The starting design is a 77-residue minibinder against a DUF3221 domain-containing protein from Bacillaceae.

Target: MKRVLSLILLVVILGACGQQNNSSNEEKHEGIIVNIEKGTSTGKYIILTLPSVENINISDKTRDELINLAQENDGVFYHVSQEKYEELGLEIGKRIVGYYSDVGESDPPVLLTDKIEVISQ

Starting binder: MIEEIIRVLRKYRFRKEKARFLLGGRMLKFRLRDERGERFLLSVLFDAETGRPRGFHANSPKLSPVVRELRRRFLSR

Here is the predicted structure of the unmutated complex.
């Protein structure tokens, strides 16, 4: 991964920002919400996504089964503030995309970001 | 360093069936088998700035000796 040290001069240039960018090296991850829990001590919502739920009946799966599926199928967690959770109307079944540059040390990994968008309901 | 991880796996009698990178290279997942053919998963998380391992996770306690040794080799530095 590239380390980015921001030099504002490079952001001003219109067009391709080739190899000189100190810009974020954000990646994106798209998934469907399959589990939501509220952290009792933090008040943050723990959101689990899977890239696809084709042929999966979410409602008959336990939390641990969904975590196992995420480990095997490139699922990820997000930790979302109550404010963002309510603003986005997050619920099981919604498709979201997260834009991240760093991840937590778990599997499924936590995408460390507050840039989350709802793509569909 | 991937070769060193594989050597540790062999030391504990696991073999790699498949390995793939995820999350833009931030994670490497190994599908493993033991001598009896039972399947296991081992995940390696990398520090984006250094490219070195920063975390190891397994889906079974049978991999605990492997994870403990890998943590010792890579995470003390």
């Amino acid at each position: 991964m590239k380390r980015v040290l921001s030099l504002i001069l490079l952001v001003v240039i219109l067009g391709a920002c080739g190899q000189q960018n100190n810009s974020s090296n954000e990646e994106k991850h798209e998934g469907i919400i399959v589990n939501i829990e509220k952290g009792t001590s933090t008040g943050k919502y723990i959101i689990l996504t899977l890239p696809s739920v084709e042929n999966i009946n979410i409602s008959d799966k336990t939390r641990d089964e969904l975590i196992n599926l995420a480990q095997e199928n490139d699922g990820v967690f997000y930790h979302v503030s109550q404010e963002k959770y309510e603003e986005l109307g997050l619920e099981i079944g919604k498709r979201i995309v997260g834009y991240y540059s760093d991840v937590g040390e778990s599997d499924p990994p936590v995408l460390l970001t507050d840039k989350i968008e709802v793509i569909s309901q | 360093m991937i070769e060193e991880i594989i050597r540790v796996l062999r030391k504990y009698r696991f073999r790699k069936e498949k390995a793939r990178f995820l999350l833009g290279g931030r994670m490497l997942k190994f599908r493993l088998r033991d001598e009896r053919g039972e399947r296991f998963l081992l995940s390696v998380l990398f520090d984006a700035e250094t490219g070195r391992p920063r975390g190891f996770h397994a889906n079974s306690p049978k991999l605990s000796p492997v994870v403990r040794e890998l943590r010792r080799r890579f995470l003390s530095r």

The binder lays its strands against a largely acidic surface. Its R20, R26, K29 and R54 form salt bridges with target D74, E27, D107 and D102, respectively, while its M27, S43, L45 and H57 meet the target loop spanning E105 to P109. All structures and binding changes here are computed predictions, not observations. Each variant is built on the baseline, the best design so far, and compared with it.

## Variant 1

R26->V + L45->R is predicted to weaken binding. Valine on strand 2 cannot reproduce arginine's salt bridge to target E27, and a long, charged side chain replaces the strand 3 leucine beside target E105 and S106. No reliable pose emerges to show which matters more.

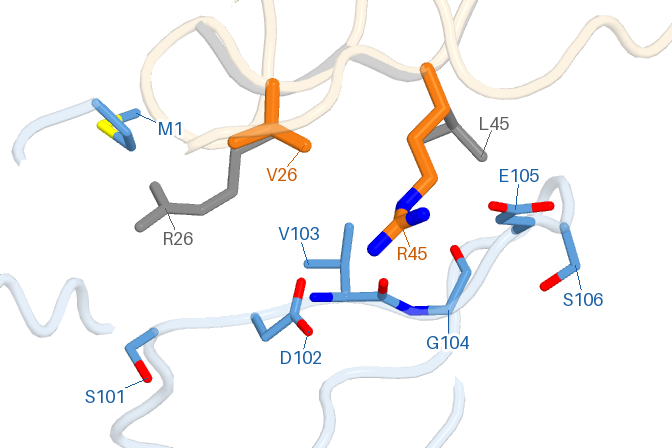
L45->R and R26->V overlaid on the baseline pose, with old side chains gray, new ones orange and target residues, including S101 to S106, blue. Throughout, dashed lines are the polar contacts of just the one model drawn; some don't hold up in repeat predictions, and the text doesn't count them.

## Variant 2

L45->M + E49->M + H57->F is predicted to be helpful and becomes the baseline. On strand 4, F57 gives up a hydrogen bond to the target E105 backbone but extends its packing to D107. Binder M45 moves onto target V103, plausibly a better nonpolar match, and binder K29 gains a salt bridge to target D74. Loop position 49 makes no lasting contact.

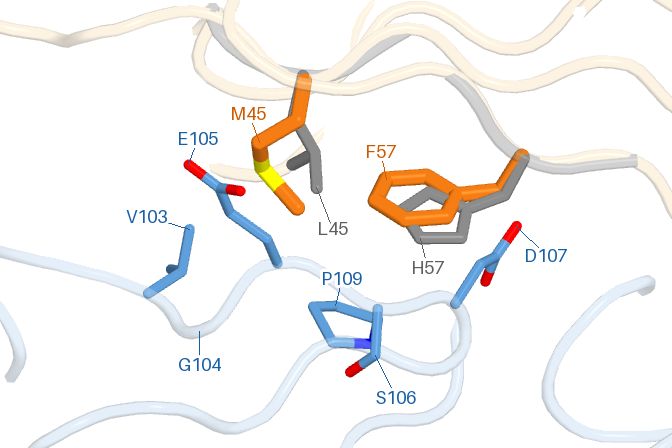
L45->M and H57->F beside target V103 to D107.

## Variant 3

F21->Y + L23->K is expected to reduce affinity. In the loop, lysine keeps leucine's contact with target P109 but trades Y100 and L111 for H29 and V76, possibly a poorer fit in this pose. Binder K29 loses its bridge to target D74. Position 21, on strand 1, stays out of the interface.

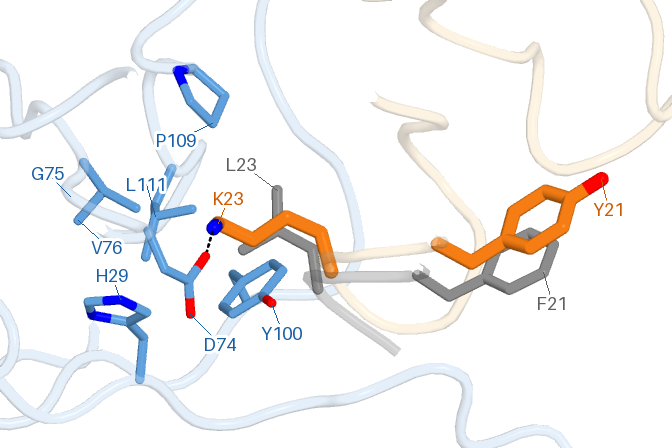
L23->K and F21->Y with target H29, V76, Y100, P109 and L111.

## Variant 4

Binding is predicted to weaken with L23->I + R26->Y. Both new residues still touch target Y100, but I23 leaves target L111. Elsewhere, binder K29 loses its bridge to target D74 and binder S43 stops packing against target D107, so the cost may be indirect.

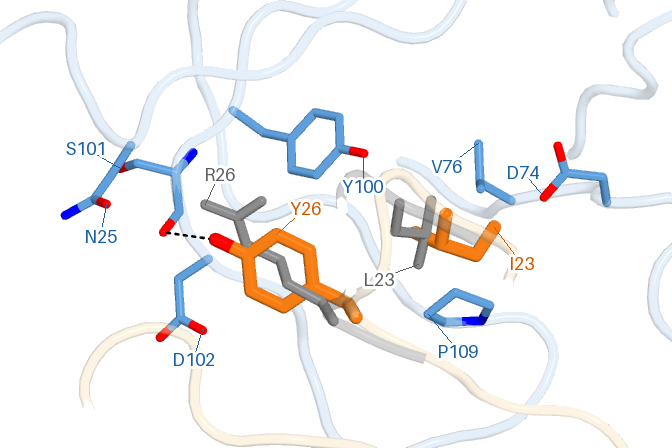
R26->Y and L23->I near target D74, Y100, D102 and P109.

## Variant 5

R26->E + L41->V is predicted to be very harmful, leaving no dependable pose. Binder R26 lies against target Y100 and V103, and L41, on strand 3, against target Q71 and E72. The acidic surface may repel glutamate, and valine may lack leucine's reach.

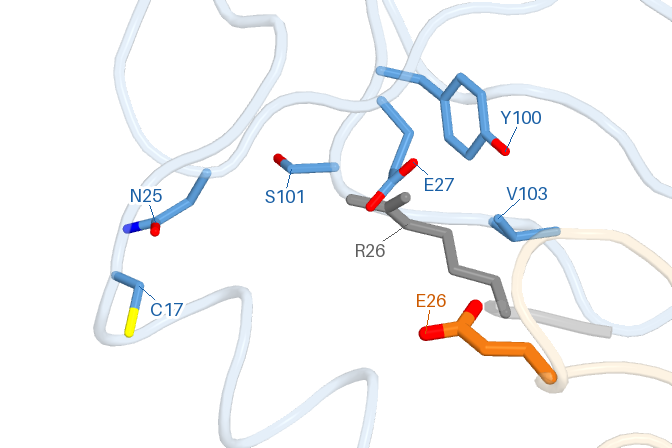
R26->E with target E27, Y100, S101 and V103.

## Variant 6

F21->Y + G25->V is predicted to strengthen binding, and both mutations carry forward. Glycine on strand 2 only grazes target C17, whereas valine offers a nonpolar surface to target V103. The binder shifts, and its R20 gains hydrogen bonds to the backbone of target D74 and G75. Y21 makes no steady contact, though an indirect contribution remains possible.

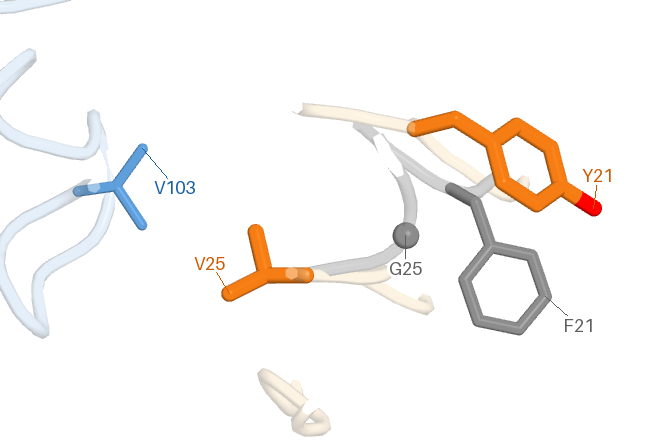
G25->V and F21->Y with target V103.

## Variant 7

R20->E + V25->T + F57->P is expected to reduce affinity sharply. Reversing the charge on strand 1 removes the bonds to target D74 and G75. In a shifted pose, T25 leaves target V103 for D74 and P109. Proline, generally ill-suited to strands, loses target E105.

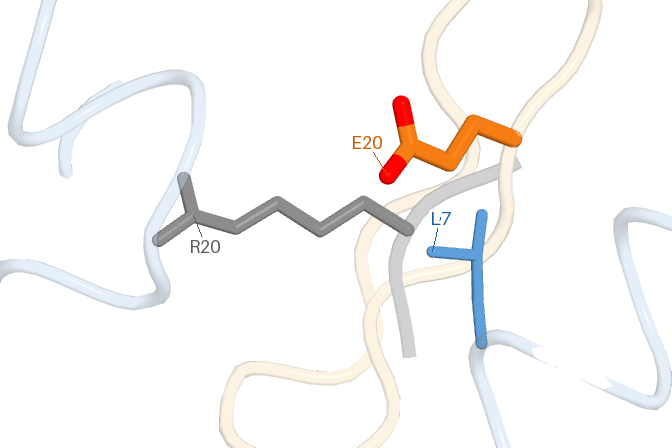
R20->E with target L7.

## Variant 8

L22->Y + M27->Q is predicted to weaken binding greatly, and the binder cannot be placed with confidence. In the baseline, L22 on strand 1 and M27 on strand 2 both cover target P109. Added bulk and polarity may disrupt that nonpolar patch.

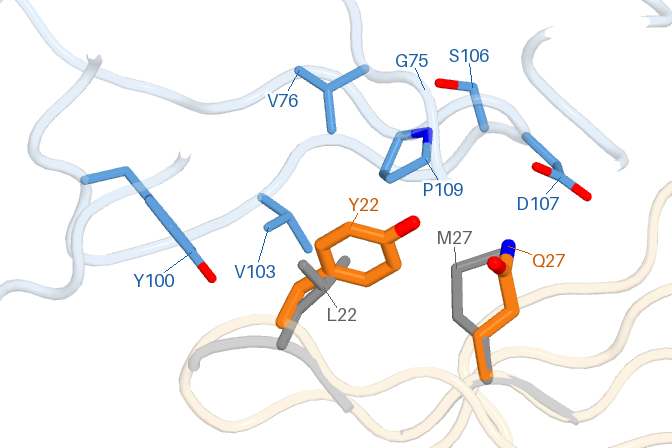
L22->Y and M27->Q overlaid on the baseline pose near target V103, D107 and P109.

## Variant 9

Affinity is expected to fall steeply with R20->Y + F57->A. Tyrosine cannot form arginine's salt bridge to target D74, and alanine offers little to cover target E105 to D107. Without a trustworthy pose, both explanations remain tentative.

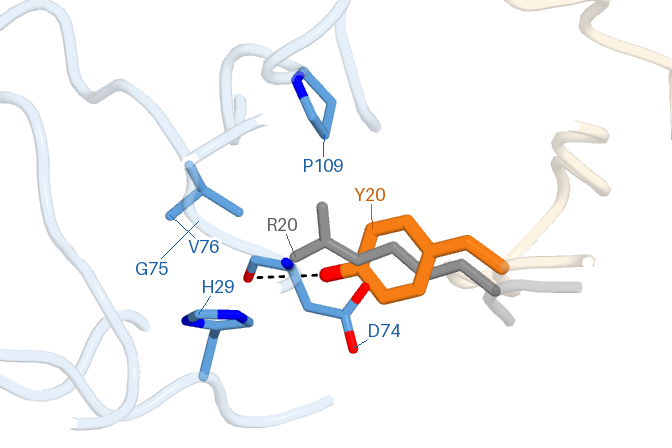
R20->Y among target H29, D74, G75 and P109.

## Variant 10

R39->K + F57->L is predicted to be very harmful, with no clear docking position. Lysine keeps the charge on strand 3 but may not reproduce arginine's bridge to target E72. Leucine lacks the flat ring that lies along target E105 to D107.

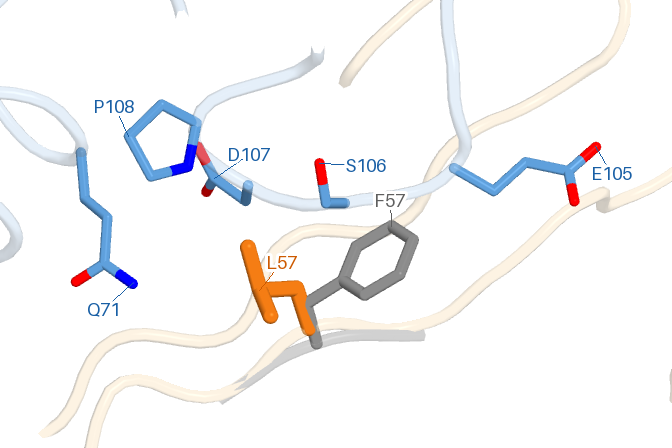
F57->L overlaid on the baseline pose beside target E105 to P108.

## Variant 11

R13->G + L23->K is expected to enhance affinity, giving a new baseline. Loop position 13 has no steady target partner. K23 keeps the backbone hydrogen bond to target Y100 and trades target E26 for N25. Since variant 3, this loop has moved beside acidic target E27, which may suit lysine better.

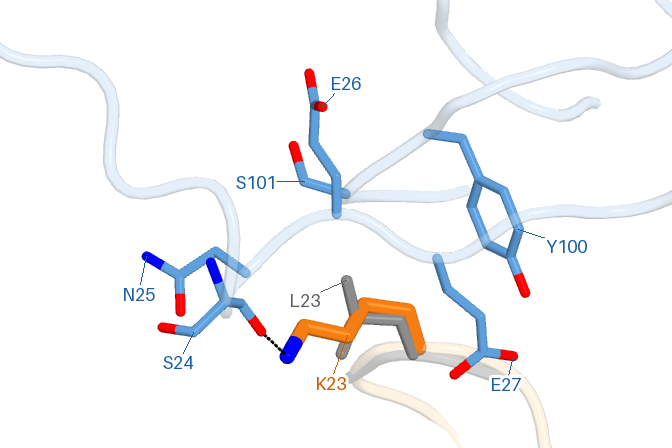
L23->K beside target N25, E27, Y100 and S101.

## Variant 12

K23->R + V25->I + R39->S is predicted to be harmless but no better, so the baseline stands. R23 adds a hydrogen bond to the target N25 backbone, I25 still meets target V103, and S39 drops the bridge to target E72. These effects may be small or may cancel.

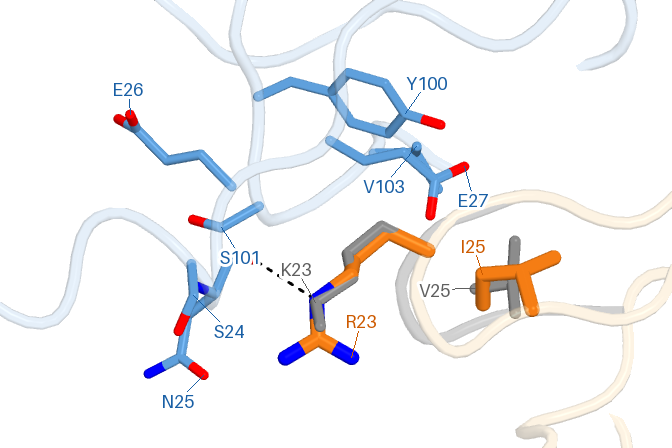
K23->R and V25->I with target N25, E27, Y100 and V103.

## Variant 13

L22->Y + M27->K is predicted to weaken binding severely. Y22 retains target V103 and P109, while K27 leaves P109 and bridges to target D107. However, binder R20 loses its hydrogen bonds to target D74 and G75, which may outweigh the new salt bridge.

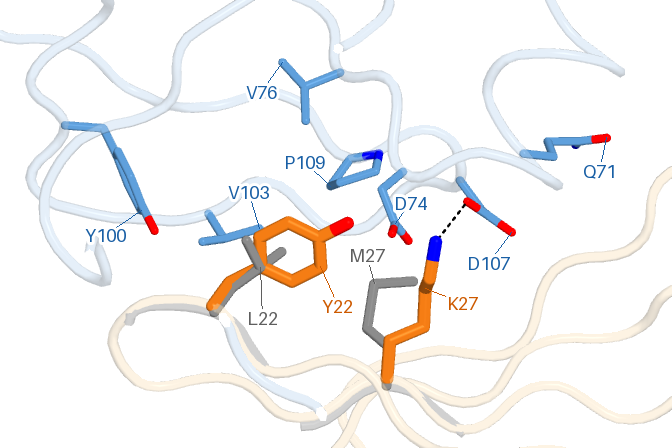
L22->Y and M27->K near target V103, D107 and P109.

## Variant 14

L41->F + R54->Y is expected to reduce affinity greatly, and no credible pose results. On strand 4, R54 pairs with target D102 and E105, salt bridges that tyrosine cannot make. L41 only brushes target E72, though a larger ring might crowd that spot.

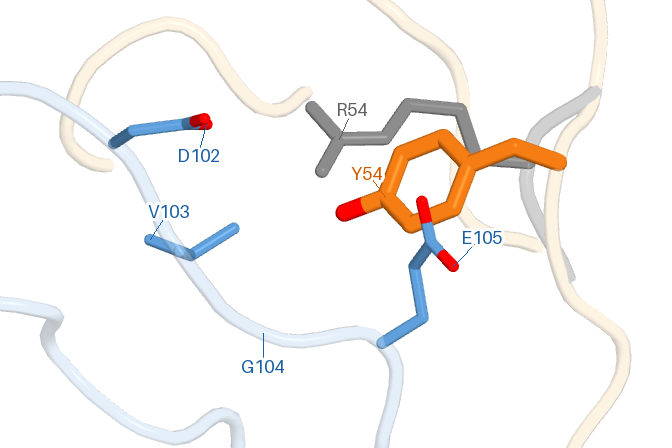
R54->Y overlaid on the baseline pose beside target D102 to E105.

## Variant 15

Much weaker binding is predicted for L22->F + F57->L, whose placement is uncertain. Phenylalanine may fit less well than leucine against target V103 and P109, while target E105 to D107 again loses its aromatic cover.

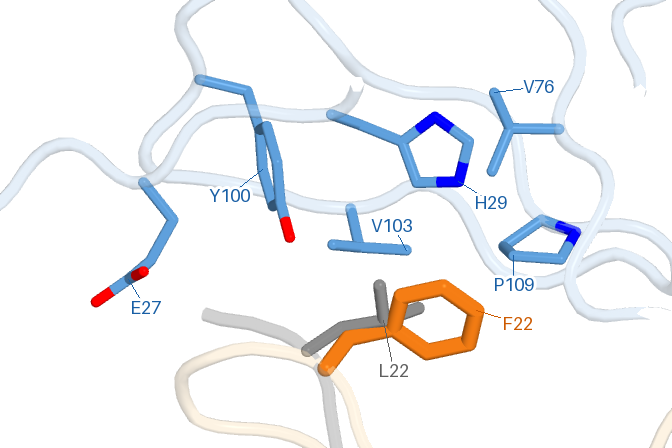
L22->F among target V76, Y100, V103 and P109.

## Variant 16

V25->G + R39->P is predicted to be highly harmful. Glycine gives up target V103, and proline loses the bridge to target E72 as the pose shifts. Variant 12 tolerates losing that bridge, so missing packing or a proline-distorted strand is the likelier cause.

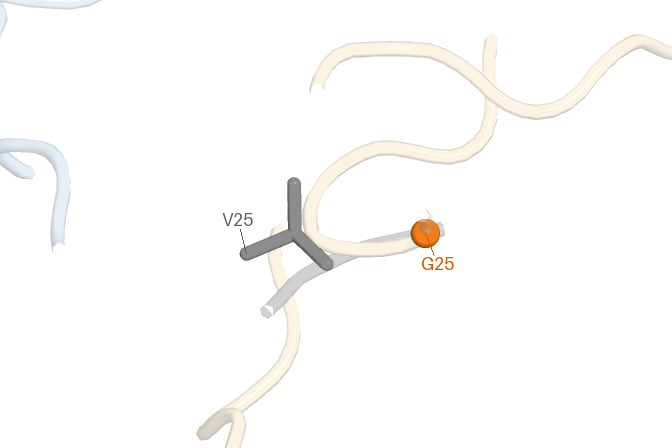
V25->G, with no target residue near enough to draw.

## Variant 17

R39->S + P65->A is predicted to strengthen binding and becomes the baseline. Serine forgoes the bridge to target E72, and position 65, in helix 2, has no steady contact. Binder S43 gains packing against target D107, but binder E17 approaches the like-charged target E72. These contacts do not readily explain the gain.

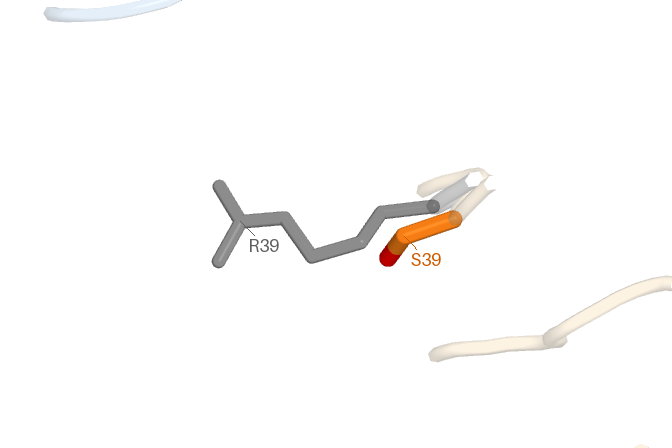
R39->S, with no target residue within drawing range.

## Variant 18

R26->Q + S43->A + S76->G is expected to leave affinity about unchanged and is not kept. By now position 26, like loop position 76, lacks a steady partner. On strand 3, A43 still touches target D107, suggesting that serine's hydrogen bond there is dispensable.

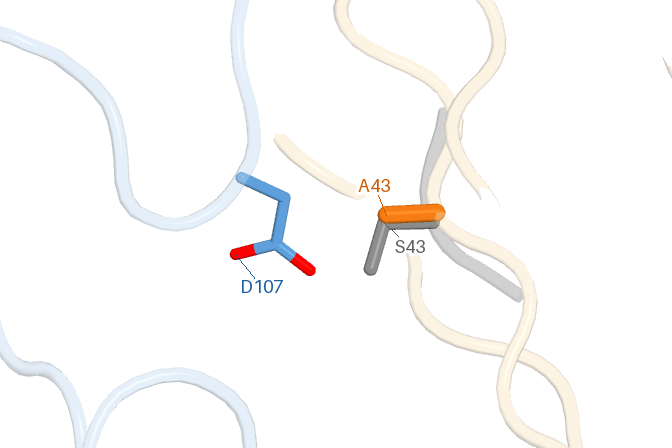
S43->A beside target D107.

## Variant 19

K29->M + R31->I is predicted to weaken binding drastically, with no reliable pose. These strand 2 residues bridge to target D107 and E72, respectively, and K29 also hydrogen-bonds to the target Q71 backbone. Nonpolar replacements probably leave those groups without partners.

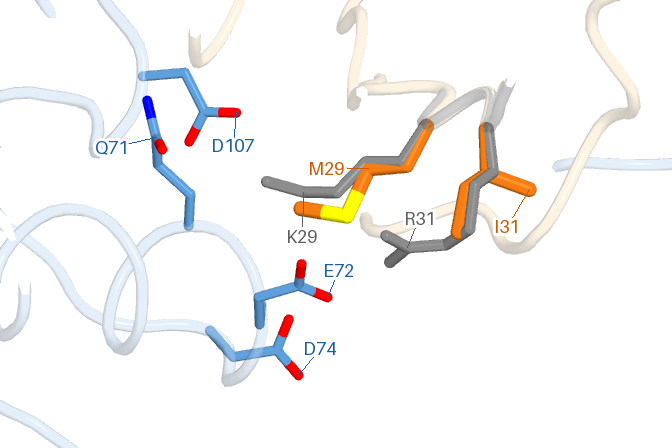
K29->M and R31->I overlaid on the baseline pose near target Q71, E72, D74 and D107.

## What the predictions favor

The best design is variant 17, predicted to bind far more strongly than the start, with a confidently modelled interface. It carries R13->G + F21->Y + L23->K + G25->V + R39->S + L45->M + E49->M + H57->F + P65->A.

Final binder: MIEEIIRVLRKYGFRKEKARYLKGVRMLKFRLRDERGESFLLSVMFDAMTGRPRGFFANSPKLSAVVRELRRRFLSR

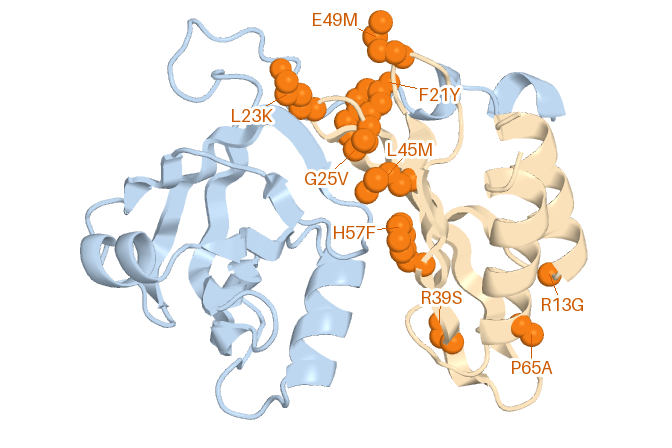
The final complex, with the target pale blue, the binder pale orange and the changed side chains as orange spheres.

Because mutations come in groups, individual roles are inferred. The predictions favor positive side chains facing the target's acids: binder R20 at D74, K29 at D107, R31 at E72, and R54 at D102 and E105. They also favor nonpolar cover, with binder L22, M27 and valine or isoleucine at 25 over target V103 and P109, and an aromatic F57 along target E105 to D107. In the final pose, binder position 23 suits lysine or arginine beside target E27, while positions 26, 39 and 43 appear more tolerant.

The predictions argue against removing those core positive charges, placing aromatic rings at binder position 22, making 27 polar, shrinking 57, or introducing proline into the strands.